Engineer: What surface of the target does the binder cover?

Analyst: Mainly two loops on the DUF3244 domain-containing protein from Bacteroides muris. The structures and binding effects here all come from computation, with no experimental measurements.

Engineer: The target sequence is: MKLLLIVLSALLFSSNLSAKDIKIELTEIKHSTNDRSVFLIPTVIHDGNNLHFVSDVPLANLQILIKDNIGKIISIQEIALLPKQPYSYDIGNLESGTYILELNNGKHKYQGYFEVK

The starting binder is: QNSPTFKDVVKEIKKLLEELPDDELKKTYEEFEKAAEKKDIKDYVKAMKKFLKKEGKDEEVKFVEKNKNDEKIIYNLFVNVLEILEELVEERLQ

The predicted pose of the binder on its target:
Amino acid sequence: MKLLLIVLSALLFSSNLSAKDIKIELTEIKHSTNDRSVFLIPTVIHDGNNLHFVSDVPLANLQILIKDNIGKIISIQEIALLPKQPYSYDIGNLESGTYILELNNGKHKYQGYFEVK
Amino acid sequence: QNSPTFKDVVKEIKKLLEELPDDELKKTYEEFEKAAEKKDIKDYVKAMKKFLKKEGKDEEVKFVEKNKNDEKIIYNLFVNVLEILEELVEERLQ
């Protein structure tokens, strides 16, 4: 019975992400050197109020850097992710505009952009 | 030189895991995966102490025990170990 509830919760979470959520496209800041680095970063979903960092594999020592459109640092955090345990960052208190998201896993840096309305 | 730092503990665990034979690596991975599914810091501590005691690493056991109630330290240490396990299993067993 607990297994059924866990599976049901995962299905509900997935369906909530599919309709109105925006996946942030992440690009390695330098030219990609191998395919393995793609599996070492989370998927980032923007739902209007939060950025959700989701991973199917454990990710340790993940640095998250958020900057405004002129490069001013808004937030620096280091997190760790277990599968099925997303991290959420509240963006509801940010001023409207374009923001830069950087992810650093200790080996490679990735960059993406998101909008706050 | 007193007690190991967080980074010292991670480095030592990585060495221990890299040296495990394949059957012990698989067993260790399965134990840590089960602990991860419990979503409880006490299960993370239990898994790490069991492994470190088996490997005879008294200083690292002391580090885990000293920090057993610090959720941030224990969670981050556990995720570091599970990340190493996942990588090794993928390379050697899959």
């Amino acid at each position: 019975m607990k297994l059924l509830l866990i599976v049901l919760s995962a299905l509900l979470f997935s369906s909530n992400l599919s309709a109105k959520d925006i996946k942030i496209e992440l690009t390695e800041i330098k030219h990609s050197t191998n395919d393995r680095s793609v599996f070492l970063i989370p998927t980032v979903i923007h739902d209007g109020n939060n950025l959700h960092f989701v991973s199917d594999v454990p990710l340790a020592n993940l640095q998250i850097l958020i900057k405004d459109n002129i490069g001013k640092i808004i937030s620096i955090q280091e997190i760790a992710l277990l599968p099925k345990q997303p991290y959420s960052y509240d963006i509801g208190n940010l001023e409207s505009g374009t923001y830069i998201l950087e992810l650093n896993n200790g080996k490679h840096k990735y960059q993406g952009y998101f909008e706050v309305k | 030189q007193n007690s190991p730092t967080f980074k010292d503990v991670v480095k030592e665990i990585k060495k221990l895991l890299e040296e495990l034979p394949d059957d012990e690596l698989k067993k260790t991975y399965e134990e840590f995966e089960k602990a991860a599914e419990k979503k409880d810091i006490k299960d993370y501590v239990k898994a790490m102490k069991k492994f470190l005691k088996k490997e005879g690493k008294d200083e690292e056991v002391k580090f885990v025990e000293k920090n057993k109630n610090d959720e941030k330290i224990i969670y981050n240490l556990f995720v570091n170990v599970l990340e190493i396990l996942e990588e090794l299993v993928e390379e050697r067993l899959q």

How do they meet?

Analyst: The binder's fifth helix lies across target Pro58, Ala60, Asn61, Ala80 and Leu82, a largely nonpolar patch with backbone groups available for hydrogen bonds. Binder Lys39 reaches from a loop to target Gln85.

Engineer: The first trial makes Asn76Trp, Glu87Tyr and Glu90Trp in the binder's fifth helix. Asn76 grazes target Ala80, Glu87 grazes target Arg36, and Glu90 has no steady partner. Is this beneficial?

Analyst: No, it is predicted to be very detrimental, and no reliable pose emerges. Three bulky aromatics may be hard to accommodate at the interface's edge.

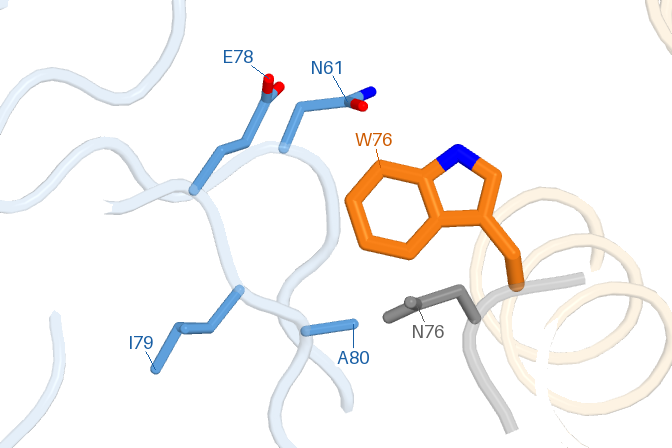
Asn76Trp near target Asn61, Glu78, Ile79 and Ala80, with the old side chain gray, the new one orange and target residues blue. These views use one predicted model apiece and draw its polar contacts as dashes; the text follows the consensus of the predictions, so the two can differ.

Engineer: Take Tyr75Val, Asn76Ile and Glu83Tyr. Tyr75 packs against target Ala80 and Leu82, hydrogen-bonding to both backbones. Asn76 grazes target Ala80, while Glu83 contacts target Pro58 and bonds to Ala60's backbone. Is binding increased, decreased or unchanged?

Analyst: Predicted binding is greatly decreased, with the binder's placement uncertain. Valine cannot replace tyrosine's hydrogen bonds, which may contribute.

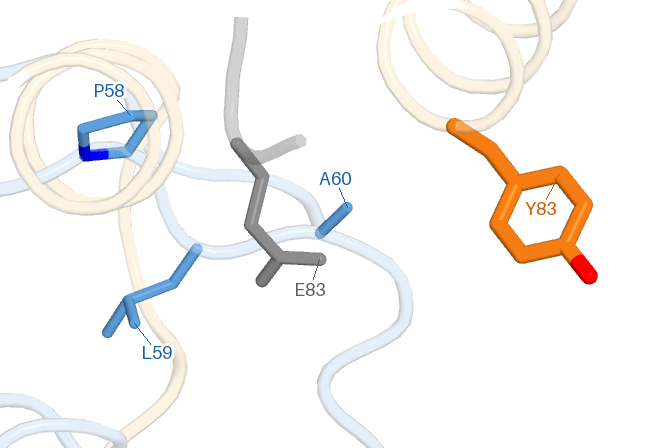
Glu83Tyr overlaid on the earlier pose, beside target Pro58, Leu59 and Ala60.

Engineer: Do Glu86Asp, Glu90Asp and Glu91Val reduce affinity? Glu86 rests on target Pro58, Glu90 lacks steady contacts, and Glu91 brushes target Arg36.

Analyst: Yes, predicted affinity falls sharply, leaving no dependable pose. Aspartate has less reach, and both it and valine suit helices less well than glutamate.

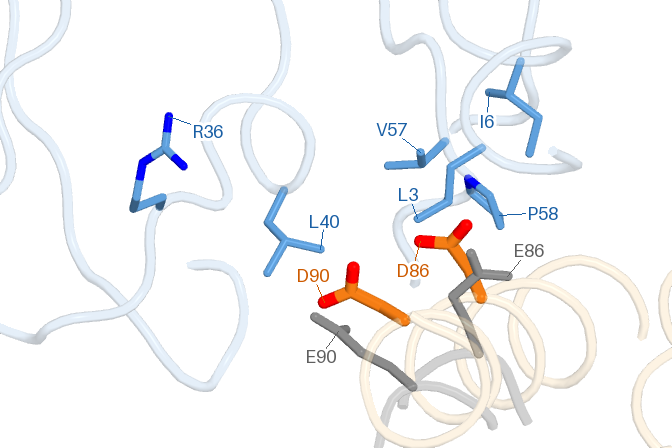
Glu86Asp and Glu90Asp with target Arg36, Leu40, Val57 and Pro58.

Engineer: Are Tyr44Trp, Val79Ile and Glu91Asp beneficial? Tyr44, in the third helix, skims target Leu82 and Gln85. Val79 sits against target Ala60, Ala80 and Leu82, and Glu91 brushes target Arg36.

Analyst: No, they are modelled as strongly detrimental, without a convincing complex. Extra bulk at binder position 44 or 79 could crowd the interface.

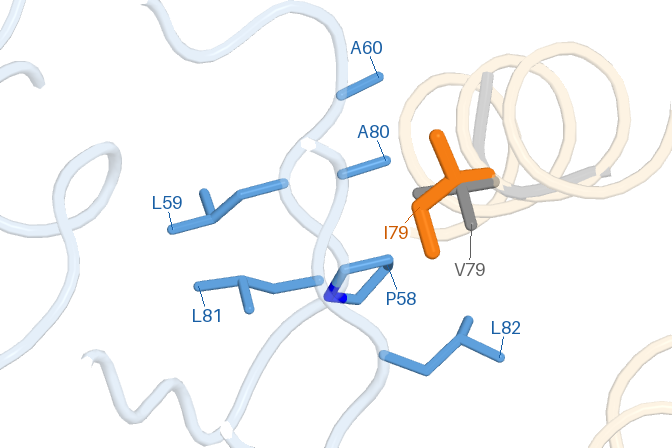
Val79Ile overlaid on the earlier pose, among target Ala60, Ala80, Leu81 and Leu82.

Engineer: Classify Tyr44Asp, Leu82Ala and Glu87Leu. Tyr44 skims target Leu82 and Gln85, the binder's own Leu82 covers target Pro58, and Glu87 grazes target Arg36.

Analyst: Computed binding is much decreased, and the pose is unresolved. Shrinking two large side chains plausibly strips cover from the nonpolar patch.

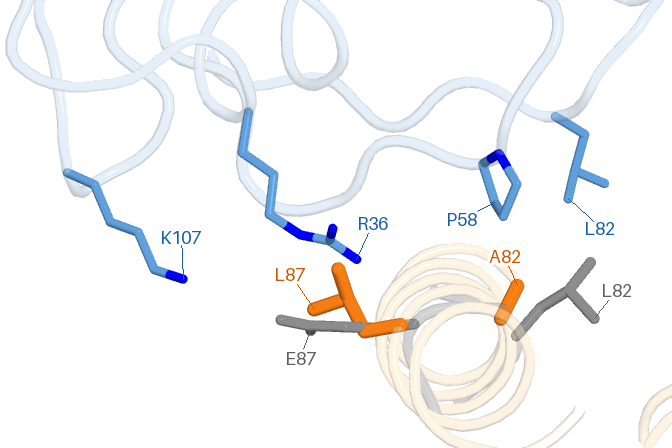
Leu82Ala and Glu87Leu overlaid on the earlier pose, with target Arg36, Pro58, Leu82 and Lys107.

Engineer: Asn80 hydrogen-bonds to target Asn61 and touches Ala60. Binder Leu82 and Glu83 meet target Pro58, with Glu83 also bonding to Ala60's backbone. Do Asn80Glu, Leu82Gln and Glu83Arg reduce affinity?

Analyst: Yes, severely in the prediction, with no trustworthy placement. They may disturb both the hydrogen bonds and the nonpolar packing on that loop.

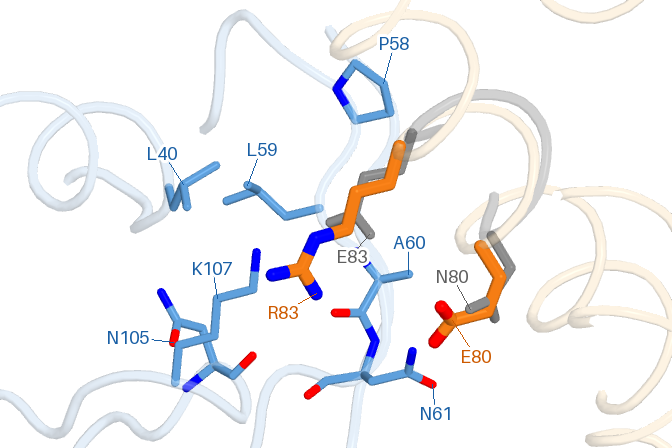
Glu83Arg and Asn80Glu overlaid on the earlier pose, near target Pro58, Ala60 and Asn61.

Engineer: Glu37, in the second helix, has no steady target contact. Is Glu37Asp beneficial?

Analyst: No, it is predicted to be inconsequential, so the starting design remains the current lead. Asp37 just brushes target Lys84, and binder Tyr44 settles against target Leu82. Keeping the charge at a peripheral site apparently changes little here.

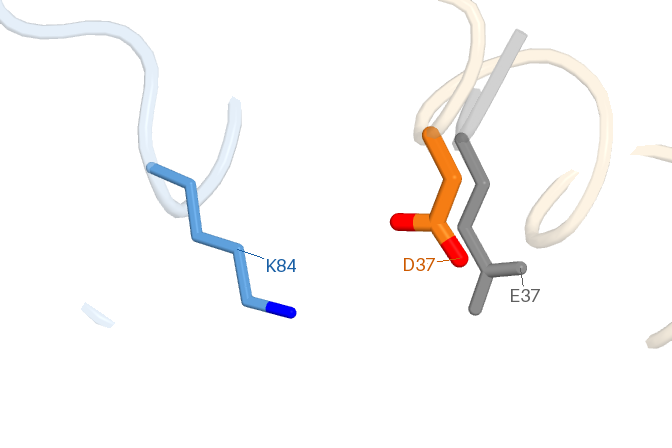
Glu37Asp beside target Lys84.

Engineer: Classify Val79Lys, Glu83Gln and Glu91Asp. Val79 meets target Ala60, Ala80 and Leu82, Glu83 holds target Pro58 and Ala60, and Glu91 brushes target Arg36.

Analyst: Expected binding is sharply decreased, with no clear pose. A long, charged lysine in nonpolar surroundings is a likely cause, though it is not tested alone.

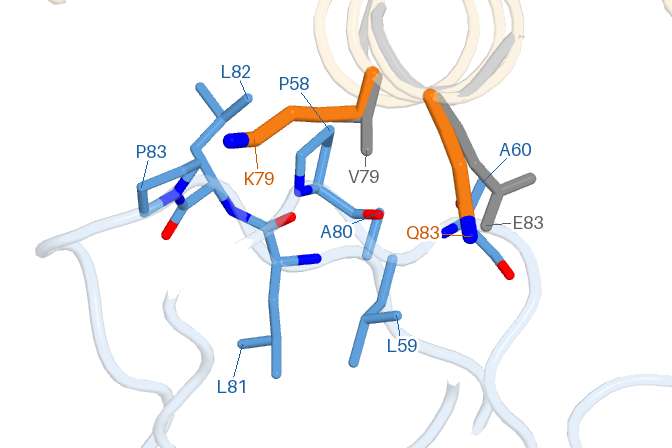
Val79Lys and Glu83Gln overlaid on the earlier pose, with target Pro58, Ala60, Ala80 and Leu82.

Engineer: Do Tyr75Gln, Glu83Asn and Glu86His reduce affinity? Tyr75 bonds to the backbone of target Ala80 and Leu82, Glu83 to that of Ala60, and Glu86 leans on target Pro58.

Analyst: Yes, predicted affinity drops steeply and the pose becomes unreliable. Glutamine lacks a ring to pack with, and asparagine may be too short to reach the backbone.

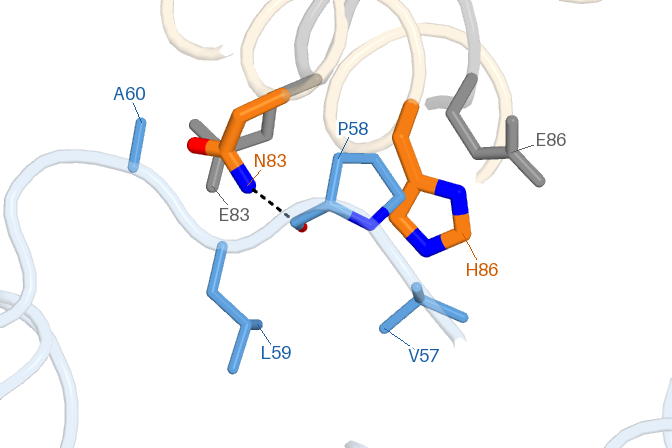
Glu83Asn and Glu86His near target Val57, Pro58, Leu59 and Ala60.

Engineer: In the second helix, Glu33 has no steady contact and Ala36 skims target Gln85. Glu83 holds target Pro58 and Ala60. Are Glu33Trp, Ala36Ser and Glu83Gln beneficial?

Analyst: Yes, they are predicted to be highly beneficial, and this becomes the current lead. Trp33 lies against target Pro83. Ser36 touches target Leu82 and hydrogen-bonds through its backbone to target Gln85, while Gln83 keeps glutamate's contacts. Binder Tyr44 and Leu82 gain packing on target Leu82 and Pro83, respectively. Aromatic rings suit proline, and the second helix probably adds a foothold, but no single mutation can take the credit.

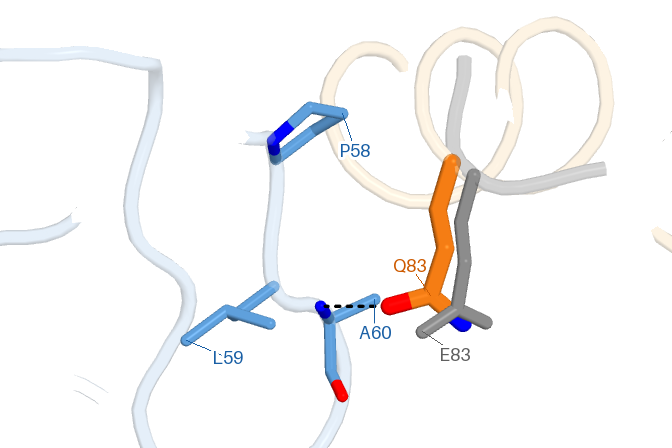
Glu83Gln beside target Pro58, Leu59 and Ala60.

Engineer: Glu37 still lacks a steady partner. Classify Glu37Asp on this background.

Analyst: Predicted binding is decreased. Asp37 finds no partner either. Binder Tyr44 gains a hydrogen bond to target Gln85, but Ser36 loses its own, and binder Leu82 leaves target Pro83. Perhaps aspartate unsettles the second helix, which matters more now that it touches the target.

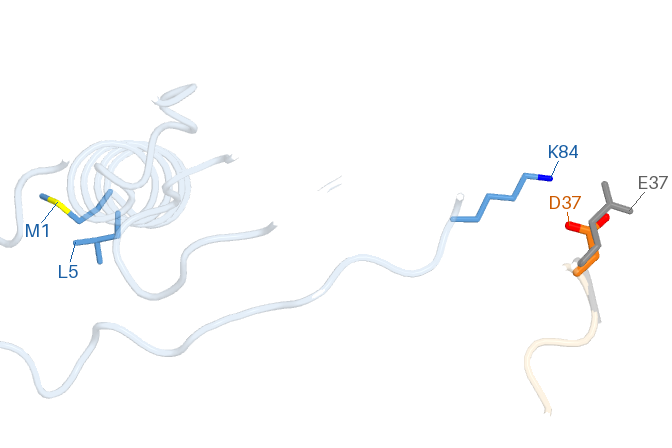
Glu37Asp with target Met1, Leu5 and Lys84.

Engineer: Do Tyr29Leu, Glu37Gln and Glu86Asp reduce affinity? Tyr29 grazes target Lys2, Glu37 has no lasting contact, and Glu86 rests on target Pro58.

Analyst: Yes, modelled affinity falls heavily, with no credible pose. Both trials containing Glu86Asp fare this way, hinting that the position needs reach, though other mutations accompany it.

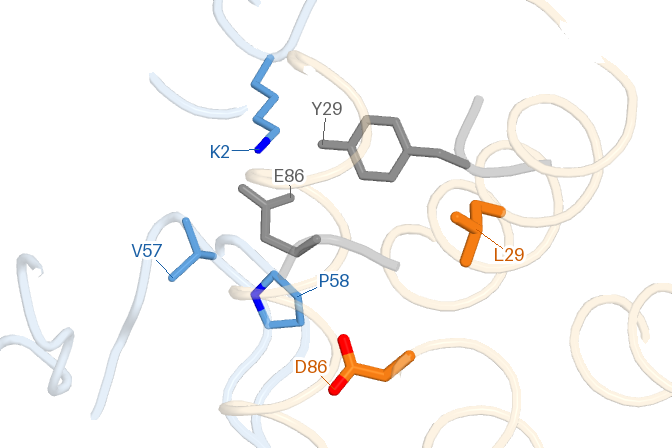
Glu86Asp and Tyr29Leu overlaid on the earlier pose, with target Lys2, Val57 and Pro58.

Engineer: Are Glu37Met, Lys39Gly and Gln83Met beneficial? Glu37 is unpartnered, Lys39 lies against target Gln85, and Gln83 touches target Pro58 and bonds to Ala60's backbone.

Analyst: No, they are computed to be very detrimental. Met37 finds no partner, Gly39 hardly reaches target Gln85, and Met83 touches target Leu59 and Ala60 without the hydrogen bond. Binder Tyr44, Val79 and Leu82 also lose packing. Both target loops seem less securely held.

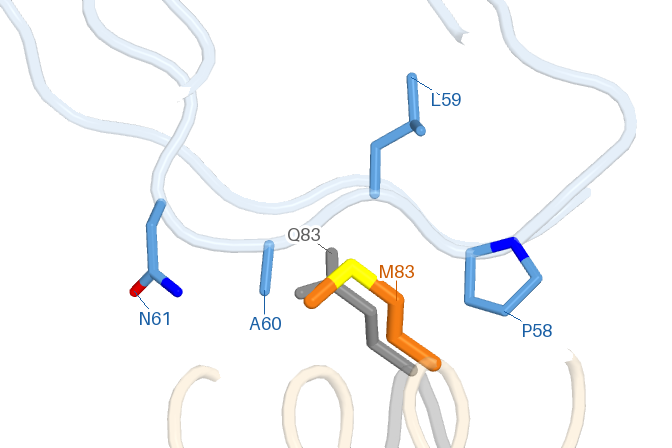
Gln83Met beside target Pro58, Leu59, Ala60 and Asn61.

Engineer: Val79 now contacts target Ala60, Ala80, Leu81 and Leu82. Classify Val79Ala.

Analyst: Predicted binding is increased, making this the current lead. Ala79 touches only target Leu82. Binder Tyr44 gains a hydrogen bond to target Gln85, while Tyr75 loses its bond to target Ala80. The contacts do not explain the gain. A small, helix-favoring residue may seat better, consistent with the poor trials containing isoleucine or lysine here.

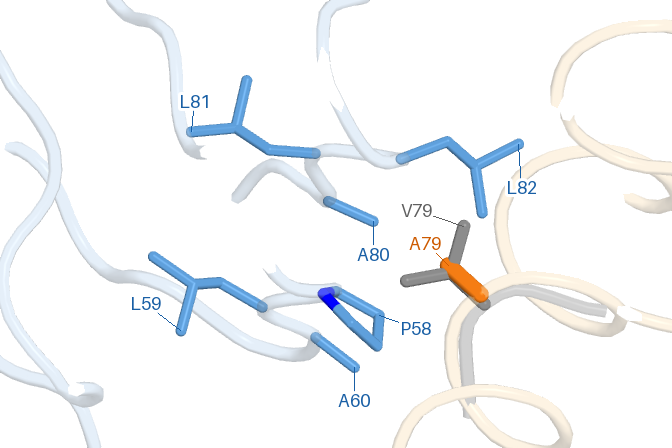
Val79Ala among target Ala60, Ala80, Leu81 and Leu82.

Engineer: Do Lys39Arg, Leu82Met and Glu90Ile reduce affinity? Lys39 meets target Gln85, binder Leu82 contacts target Pro58 and Pro83, and Glu90 has no steady partner.

Analyst: Yes, they reduce predicted affinity. Arg39 keeps its packing and adds a hydrogen bond to target Lys84's backbone. Met82 retains both prolines, Ile90 remains unpartnered, and binder Glu87 forms a salt bridge with target Lys107. However, Ser36 loses its bond to target Gln85. That loss or methionine's flexibility might outweigh the gains, but the cause is unclear.

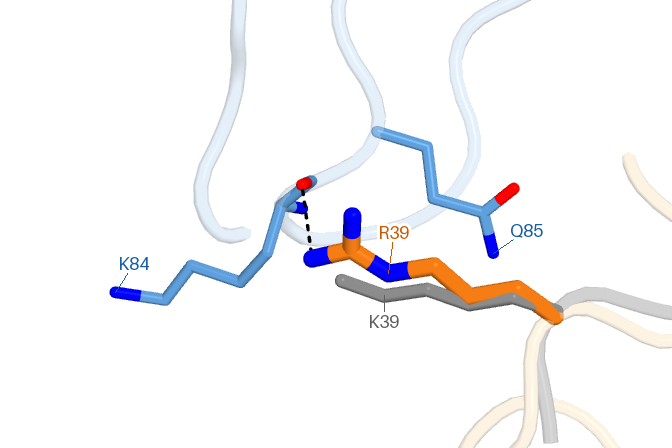
Lys39Arg beside target Lys84 and Gln85.

Engineer: With Lys39 still against target Gln85, is Lys39Leu alone beneficial?

Analyst: No, it is predicted to be strongly detrimental, and the pose is no longer dependable. This polar edge probably prefers a long side chain with a polar tip to a branched, greasy one.

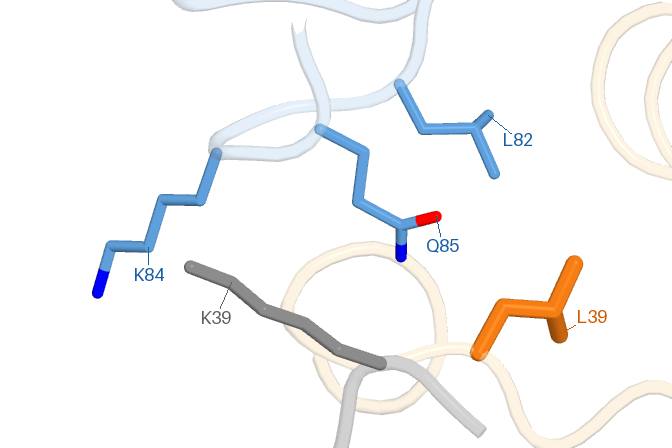
Lys39Leu near target Leu82, Lys84 and Gln85.

Engineer: Classify Lys39Arg, Tyr75His and Glu86Tyr. Lys39 touches target Gln85, Tyr75 packs against target Ala80 and Leu82 and bonds to the latter's backbone, and Glu86 rests on target Pro58.

Analyst: Predicted binding is increased, and all three carry forward. Arg39 again adds the bond to target Lys84's backbone. His75 keeps the packing but bonds to target Ala80's backbone instead, and Tyr86 covers target Val57 as well as Pro58. Broader nonpolar cover and backbone bonding probably help, though their shares cannot be separated.

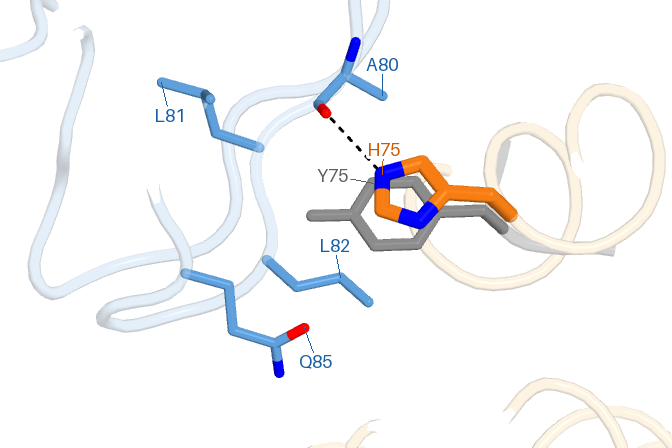
Tyr75His beside target Ala80, Leu81, Leu82 and Gln85.

Engineer: Which design is best overall?

Analyst: That last one, carrying Glu33Trp, Ala36Ser, Lys39Arg, Tyr75His, Val79Ala, Glu83Gln and Glu86Tyr. It is predicted to bind far better than the start, with a confidently modelled interface.

Its sequence is: QNSPTFKDVVKEIKKLLEELPDDELKKTYEEFWKASEKRDIKDYVKAMKKFLKKEGKDEEVKFVEKNKNDEKIIHNLFANVLQILYELVEERLQ

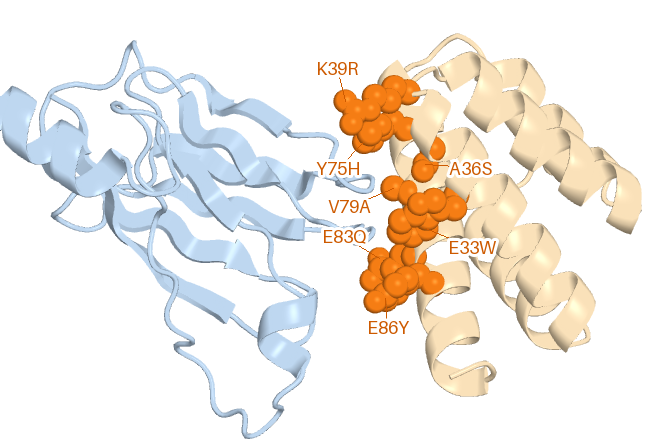
The final complex, with the target pale blue, the binder pale orange and side chains that differ from the start as orange spheres.

Engineer: What does this target want from a binder?

Analyst: The predictions favor nonpolar cover combined with hydrogen bonds. Binder Trp33, Leu82 and Tyr86 supply large side chains over target Pro58, extending to Pro83 and Val57. Binder Tyr44, His75 and Phe78 place rings around target Leu82, alongside a small Ala79. Binder His75, Gln83 and Arg39 offer polar tips to the backbones of target Ala80, Ala60 and Lys84, respectively. Binder Asn80 pairs with target Asn61, while Ser36 and Tyr44 hold target Gln85.

The predictions disfavor leucine at binder position 39, and aspartate at 37 once the second helix is engaged. More tentatively, since these mutations come in groups, they argue against bulk or charge at 79, losing the ring at 75, replacing leucine at 82, and shortening 83 or 86.